# Minibinder recognition of a bacterial nuclease domain

The target was a bacterial Phage-Barnase-EndoU-ColicinE5/D-RelE like nuclease 2 domain-containing protein.

Target sequence: MITLFPCPYLQREVILTLEREQHITERHPDLLPQYKQYLAETLLKPLLMRRSRRANNALLFSRWFDEIRRGHYVVISVITDTVPNIHPWIITAHLSRRMSKGDIIWQRL

Starting minibinder: DEEEEIEAQAIIYLSQFNTSYDAALAAGHSASKLRRRSEKLSLVIEQSSLKEIVAFLKKEVAVLKKLAATPGDDND

Predicted structure:
Amino acid sequence: MITLFPCPYLQREVILTLEREQHITERHPDLLPQYKQYLAETLLKPLLMRRSRRANNALLFSRWFDEIRRGHYVVISVITDTVPNIHPWIITAHLSRRMSKGDIIWQRL
Amino acid sequence: DEEEEIEAQAIIYLSQFNTSYDAALAAGHSASKLRRRSEKLSLVIEQSSLKEIVAFLKKEVAVLKKLAATPGDDND
Repeated sequence: MITLFPCPYLQREVILTLEREQHITERHPDLLPQYKQYLAETLLKPLLMRRSRRANNALLFSRWFDEIRRGHYVVISVITDTVPNIHPWIITAHLSRRMSKGDIIWQRL
Repeated sequence: DEEEEIEAQAIIYLSQFNTSYDAALAAGHSASKLRRRSEKLSLVIEQSSLKEIVAFLKKEVAVLKKLAATPGDDND
């Protein structure tokens, strides 16, 4: 089963596959499963978006939450695509106390 | 590290898929046939591990690059 997250910036829904959700849960147990709702909030209203320096089709969505372990960014790596019928999907996500690397596309003040 | 590498490969090969897809379209190949390839990729993404997605992407990029280098005969 997949999870669909609205993402107004992309004007599309971003998918989280079961396989990716299980992977993130195993690799980042400080984030999933308990903070899944914060993935949704980060994609809905990100504080910062950056383009990955590895490829133009990967975006990093970031948002700070004071209530997560006394304050962390939720950072979501999303593959985007310009060809028809390829939905953006979450590759990985993690918590960070620092801003992620990448070229800034947009930032909320 | 191995997981970071497969994530990087997925990003790189999807970028190459997109570029080769557009080049094949510009070379005059059938838009409907190319769209079927992207539809299949979408299903593979939903059904497969990242490692399997990368393997599929490598094969598709090779096909699309060959198409891009060969003029298409007609469009749908």

Nothing here was measured: every structure and outcome came from a predictive model.

## Helix 1 and the loop around target Thr82

The first mutant combined A8E, N18S and D22K in the binder's helix 1, and predicted binding was improved. Asn18 had rested against target Val83, whereas Ser18 hydrogen-bonded to target Asp81 and Thr82. Lys22 also bonded to that threonine, where Asp22 had found no steady partner, and Glu8 met target Arg54 more fully than alanine had. Better pairing with the polar loop probably helped, though no change was isolated. All three entered the baseline, the best design so far.

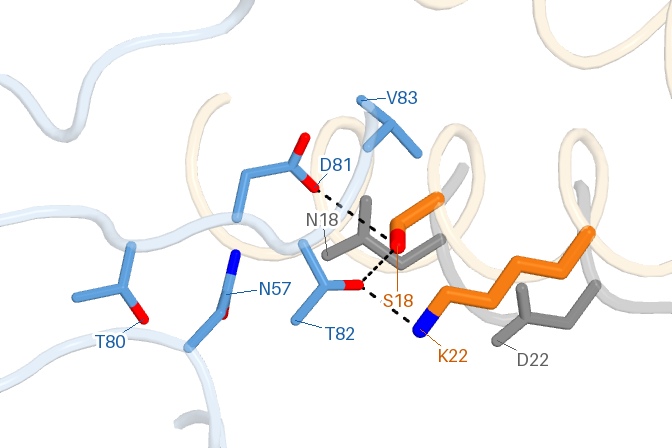
N18S and D22K near target Asp81, Thr82 and Val83, with old side chains in gray, new ones in orange and target residues in blue. Here and below, any dashes link polar atoms that lie close in one sampled model; some don't hold up in repeat predictions, and the text doesn't count them.

S18A alone left predicted binding essentially unchanged. Alanine gave up both hydrogen bonds but still lay against target Asp81, while binder Ser38 lost contact with target Ile86. The hydroxyl therefore seemed dispensable, perhaps because its bonds merely replaced bonds to water. The baseline kept Ser18.

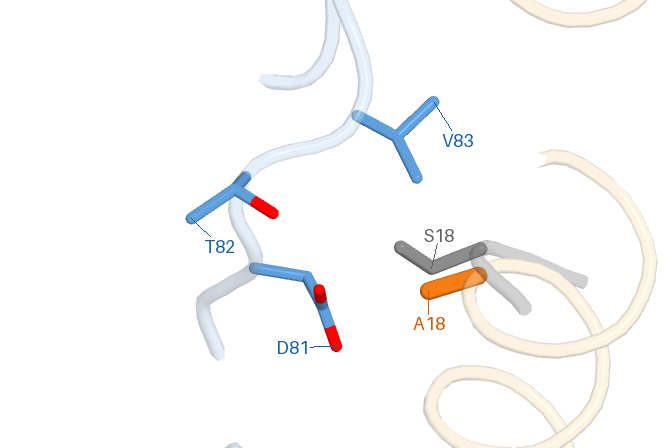
S18A beside target Asp81, Thr82 and Val83.

## The strand surface around target Ile79, Trp89 and Ile91

With E7D, R35M and S49V, the design scored far below the baseline and could not be placed reliably on the target. Binder Glu7 had lain across target Ile91 and Thr92, and Ser49 against target Glu19, while Arg35 had only grazed target Asn85. Aspartate, one methylene shorter than glutamate, may have covered the strand poorly, but there were no dependable new contacts to confirm this.

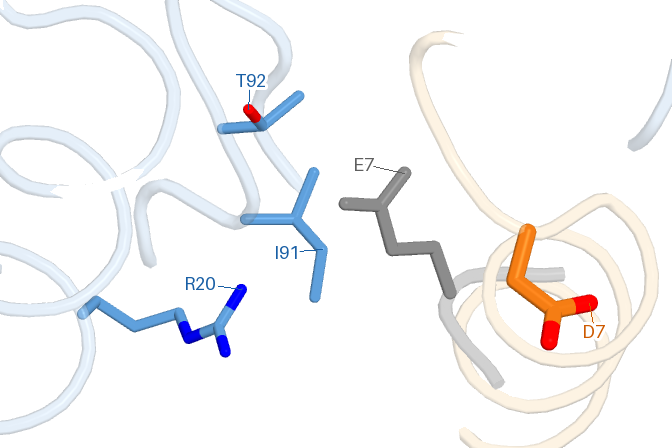
E7D laid onto the baseline pose, near target Arg20, Ile91 and Thr92.

Pairing I11S with L50E caused a large predicted loss. Binder Ile11 had nestled among target Ala55, Ala58 and Ile79, and Leu50 had leaned on target Arg20 and Ile91. The mutant had no well-defined binding mode. Both changes put polar groups where hydrocarbon had fitted, a likely cost that the possible pairing of Glu50 with target Arg20 did not offset.

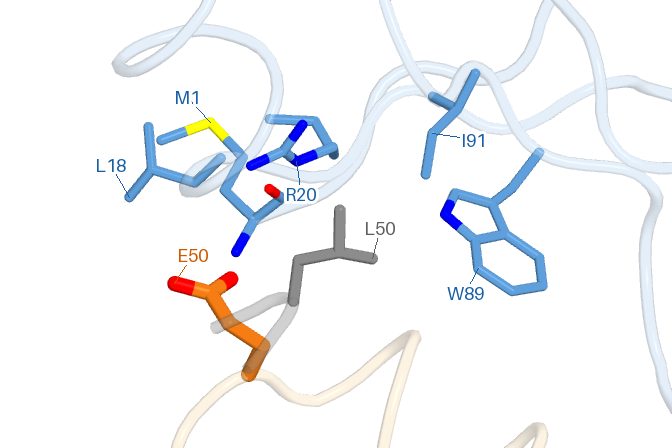
L50E superimposed on the baseline pose, near target Arg20, Trp89 and Ile91.

The single change I45D, in helix 2, was computed to be strongly unfavorable. Isoleucine had packed against target Trp89; aspartate left that ring and only brushed target Thr17. New hydrogen bonds from binder Glu7 and Glu39 to target His23 and Asn85, respectively, did not compensate. The indole apparently needed a nonpolar neighbor, since a carboxylate is costly to remove from water.

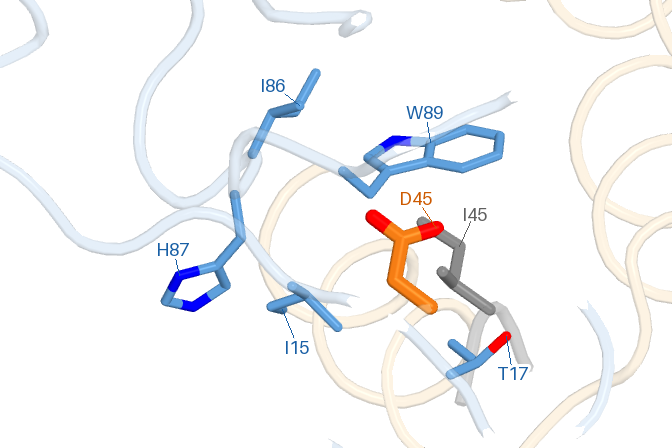
I45D with target Thr17, Ile86 and Trp89.

Predicted affinity was much lower for E7D, E39P and S48R together, and no convincing complex emerged. Besides shortening binder Glu7 again, this mutant replaced Glu39, which had touched target Asn85, and Ser48, a loop residue at the fringe of target Glu19. Proline lacks the amide hydrogen that helices use for backbone bonding, so disruption of helix 2 was as plausible a cause as lost reach at position 7.

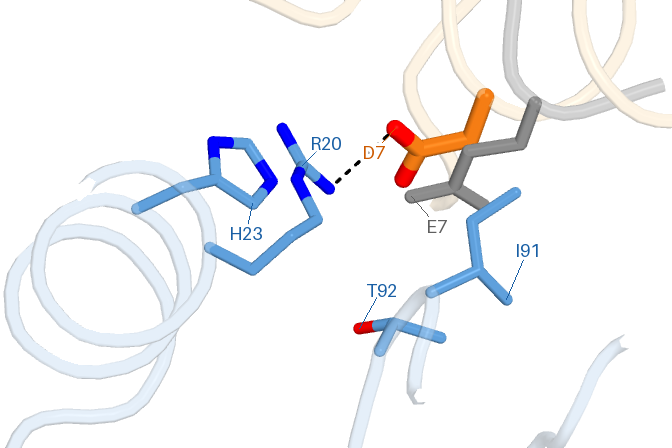
E7D among target Arg20, His23, Ile91 and Thr92.

A10F and I11A shifted bulk between neighbors on helix 1, and predicted binding was reduced. Phe10 reached target Ile79, Trp89 and Ile91, a surface that Ala10 had hardly engaged. Ala11 retained the backbone hydrogen bond to target Asn57 but lost the isoleucine's packing, and binder Leu14, Tyr21 and Ser38 also lost contacts. The added ring seemingly could not replace a well-filled site at position 11.

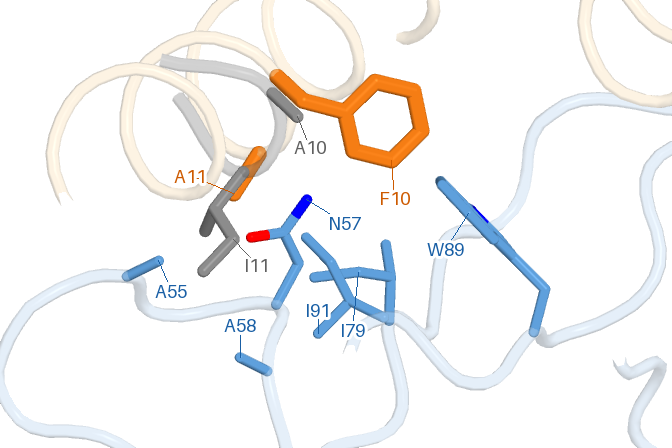
A10F and I11A facing target Ala55, Ala58, Ile79, Trp89 and Ile91.

The mutant carrying L14Y and L50F scored about level with the baseline and was not retained. Tyr14 kept the leucine's contacts with target Ile79 and Asp81 but exchanged target Trp89 for Ile86. Phe50, in helix 3, picked up that tryptophan while staying on target Arg20 and Ile91. Two aromatic rings were thus accommodated, although opposing effects may have canceled.

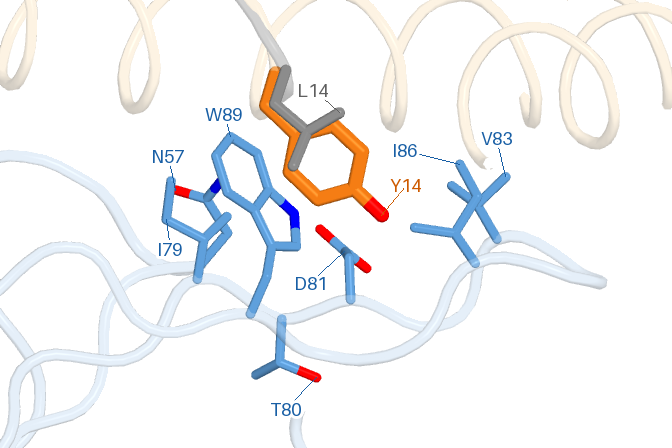
L14Y near target Ile79, Asp81, Ile86 and Trp89.

## Around target Asn85 and across to helix 3

E8A, E39K and V44I brought a predicted gain and were carried forward together. The restored Ala8 touched target Arg54, Lys39 lay against target Asn85 as glutamate had, and position 44 remained without a steady target partner. Nearby, binder Arg35 gained packing with target Pro84 and a backbone hydrogen bond to target Asn85, while binder Ser42 lost its bond to that asparagine's backbone. Helix 2 may have settled better against the loop, but the contacts singled out no change.

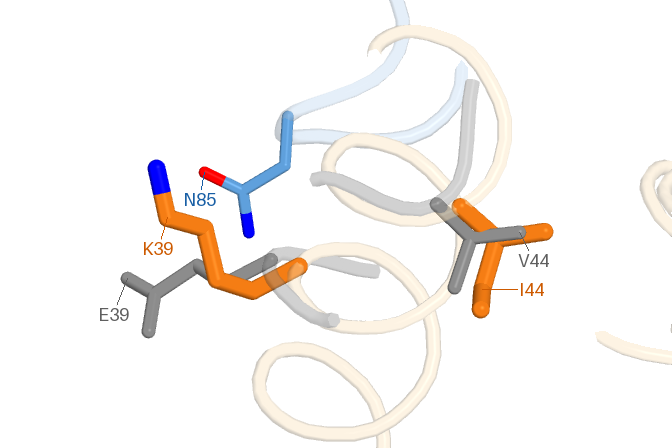
E39K and V44I shown with target Asn85.

Introducing three tyrosines through S15Y, K39Y and L50Y sharply reduced predicted binding. Position 15 stayed peripheral, and Tyr39 still met target Asn85. Tyr50 kept target Arg20 and hydrogen-bonded to target Trp89, but left target Ile91. Helix 1 contacts also shifted, with binder Glu7 gaining a salt bridge to target Arg20 and losing target Thr92. Since phenylalanine had been tolerated at position 50, the added hydroxyl was a suspect, though an unproven one.

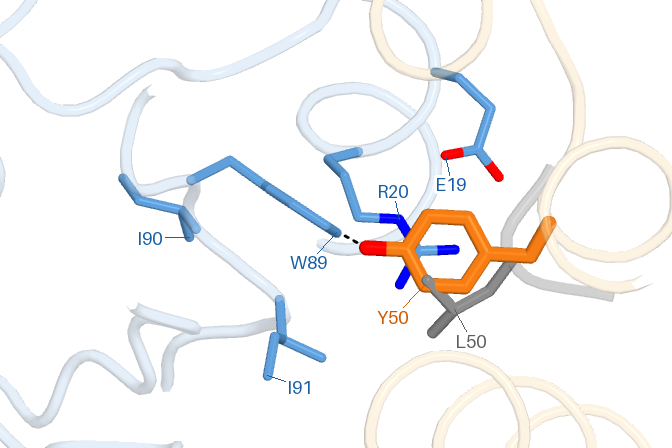
L50Y beside target Arg20, Trp89 and Ile91.

## The middle of helix 1, over target Ile79

L14R with K22S lowered predicted affinity. Arg14 preserved the leucine's partners, target Ile79, Asp81 and Trp89, adding a salt bridge to the aspartate and contact with target Ile86. However, Ser22 lost the lysine's hydrogen bond to target Thr82, and binder Arg35 and Ser38 lost bonds to target Asn85. Those losses, or a charge placed over nonpolar residues, may have outweighed the new ion pair.

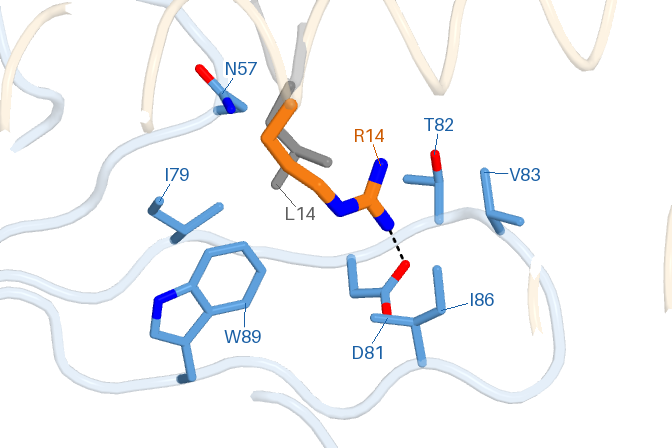
L14R among target Ile79, Asp81, Ile86 and Trp89.

A large predicted loss followed L14G, R35L and S49Y, with no trustworthy bound arrangement. Glycine removed the side chain that had covered target Ile79 and Trp89, and its flexibility could have weakened helix 1. The other changes replaced binder Arg35 beside target Pro84 and put a large ring where Ser49 had met target Glu19. Any of these could have contributed.

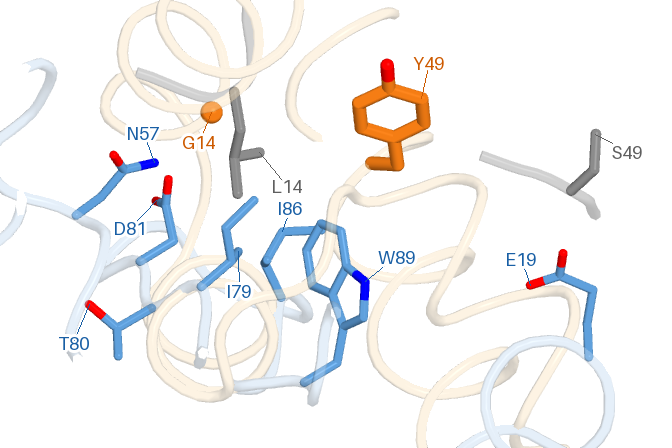
L14G and S49Y laid onto the baseline pose, with target Glu19, Ile79, Asp81 and Trp89.

The combination of A10M, L14K and S49Y also scored far below the baseline, and its placement was uncertain. Methionine enlarged a residue that had scarcely reached target Ile79, while lysine brought charge to the same nonpolar patch. S49Y was shared with the preceding mutant, which suggested crowding near target Glu19, but both mutants had also altered position 14.

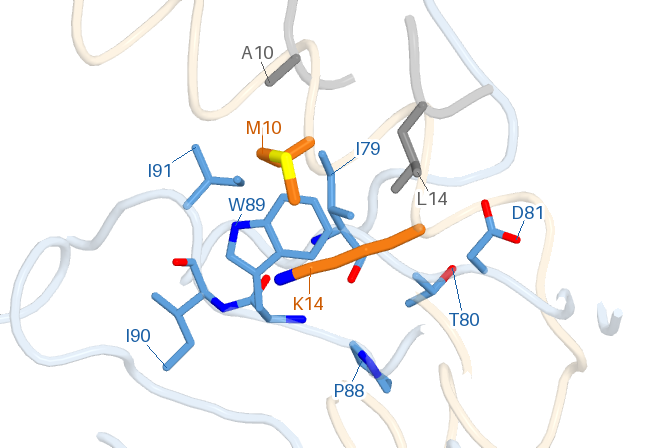
A10M and L14K overlaid on the baseline pose, near target Ile79, Asp81, Trp89 and Ile91.

E7I, I11V and L50Y together were computed to be highly unfavorable. Ile7 held target Ile91 but lost Thr92, and the smaller Val11 kept target Ile79 while trading target Ala58 for Ala55. Tyr50 again hydrogen-bonded to target Trp89, this time retaining the leucine's packing partners. Such modest differences did not explain the size of the loss, although both mutants bearing Tyr50 had fared poorly.

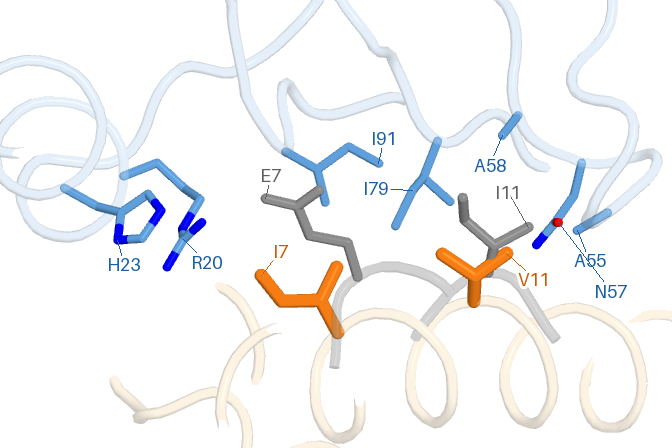
E7I and I11V facing target Ala55, Ala58, Ile79 and Ile91.

On its own, L14A improved predicted binding, and it joined the baseline. Alanine stayed on target Ile79 while giving up target Asp81 and Trp89. Binder Leu50 and Ile53 now reached that tryptophan, and binder Ile11 gained target Arg54. Trimming position 14 may have let helix 3 settle onto the strand surface. Size alone was an incomplete explanation, since tyrosine had been tolerated here alongside Phe50.

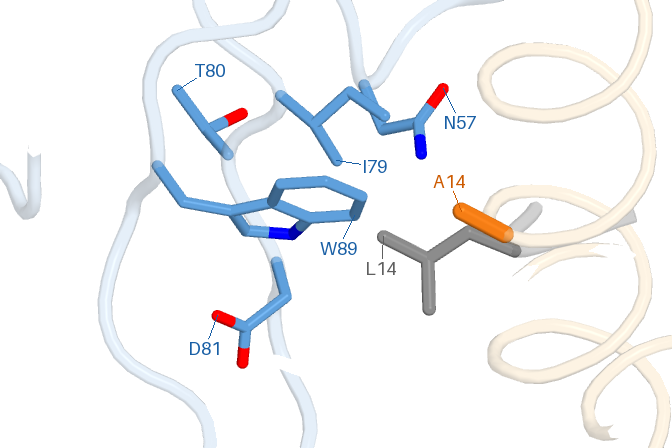
L14A near target Ile79, Asp81 and Trp89.

Predicted affinity was higher with I11Y and I53T, and both were kept. Like isoleucine, Tyr11 covered target Ala58 and Ile79. It left target Arg54 but reached target Ala55 and Ile91, hydrogen-bonded to target Ser77 and made a backbone bond to target Asn57. Thr53 made no steady contact, and binder Leu50 left target Trp89 while gaining a backbone bond to target Glu19. Tyrosine, with a ring for the nonpolar patch and a hydroxyl for the serine, seemed the likelier contributor, but it was not tested alone.

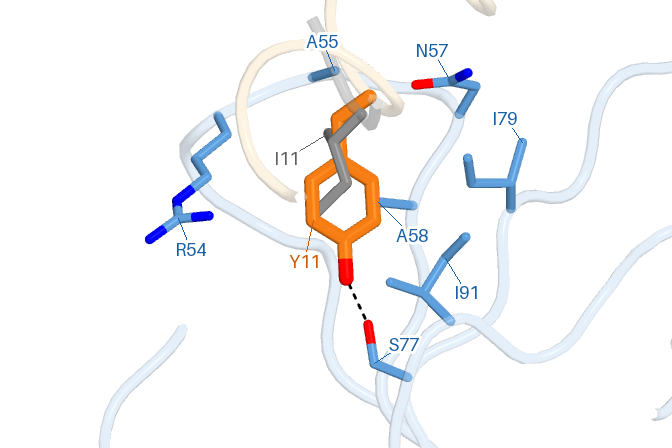
I11Y among target Ala55, Asn57, Ala58, Ser77, Ile79 and Ile91.

## Along the target from Ile79 to Ile86

K22Q combined with L41I scored below the baseline. Gln22 lost the lysine's hydrogen bond to target Thr82 and only skimmed target Val83. Ile41 met target Ile86 as leucine had, and binder Phe17 and Ser42 gained contacts there too. The missing bond offered one explanation; the poorer helix-forming tendency of a β-branched residue offered another.

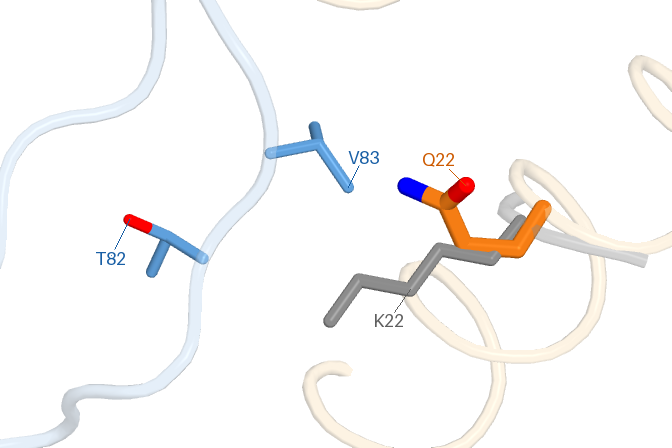
K22Q beside target Thr82 and Val83.

For D1Y, A14L and E46D, predicted binding was greatly reduced. Position 1 remained marginal to target Arg27, and Asp46 kept the glutamate's contact with target Ile2. Leu14 regained target Asp81 and Trp89, yet binder Glu3 lost target Arg27 and binder Leu50 lost its backbone bond to target Glu19. The result agreed with the earlier preference for alanine over leucine, though the other changes may have added to the cost.

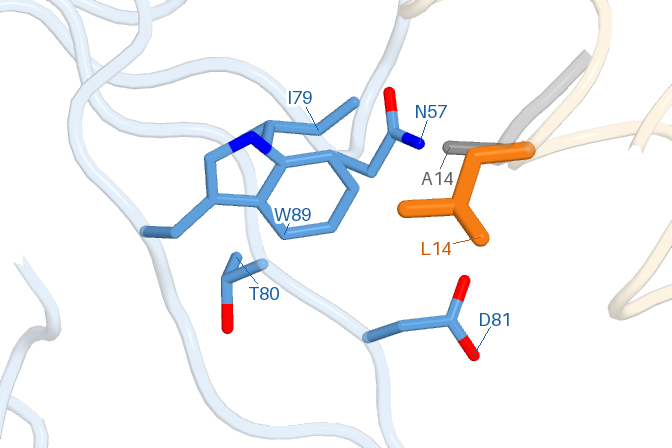
A14L with target Ile79, Asp81 and Trp89.

The lone change F17A produced a predicted loss. The phenyl ring had rested on target Val83, whereas alanine scarcely reached that residue or Thr82. Binder Ala14 and Ser18 gained contacts with target Thr82, but binder Arg35 and Ser38 lost contacts along target Pro84 to Ile86. The ring apparently helped hold this loop against both helices.

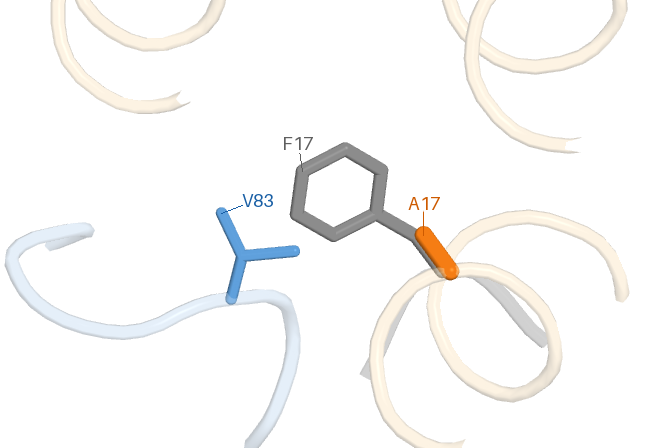
F17A beside target Val83.

## What the target wanted from a binder

The best design was the baseline established by I11Y and I53T. It also carried L14A, N18S, D22K, E39K and V44I, and it scored far above the start.

Final sequence: DEEEEIEAQAYIYASQFSTSYKAALAAGHSASKLRRRSKKLSLIIEQSSLKETVAFLKKEVAVLKKLAATPGDDND

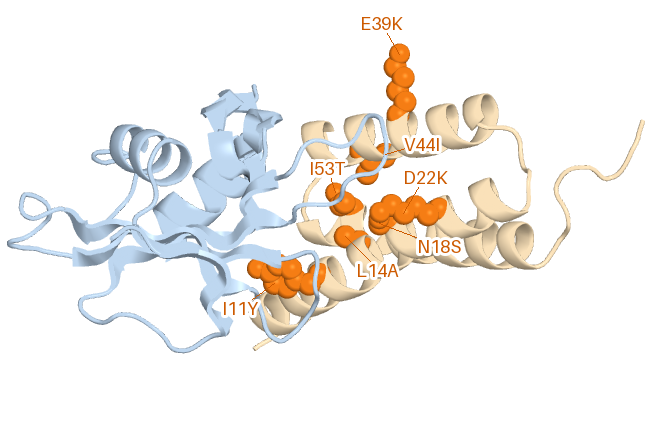
The whole final complex, with the target in pale blue, the binder in pale orange and side chains that differ from the start as orange spheres.

The predictions favored nonpolar coverage of target Ile79, Trp89 and Ile91. On the binder, this meant a large residue at position 11, best a tyrosine able to bond to target Ser77, with alanine rather than leucine at 14, isoleucine at 45 and a hydrophobic residue such as leucine at 50. Binder Glu7 extended the coverage to target Thr92, while Glu3, never varied, engaged target Arg20, His23 and Arg27.

Along the target loop from Asp81 to Ile86, the predictions favored the ring of binder Phe17 against target Val83. Serine and alanine served about equally at binder position 18. Binder Lys22, bonded to target Thr82, and Lys39, beside target Asn85, belonged to favorable combinations, though neither was isolated.

The changes most clearly disfavored were an acid at binder position 45 and removal of the ring at 17. Combined changes also argued, less directly, against replacing Glu7, shrinking position 11, or using glycine or a positive charge at 14, proline at 39, bulkier residues at 49, and tyrosine or glutamate at 50. Extra hydrogen bonds and salt bridges did not reliably raise predicted affinity when the surrounding packing was disturbed.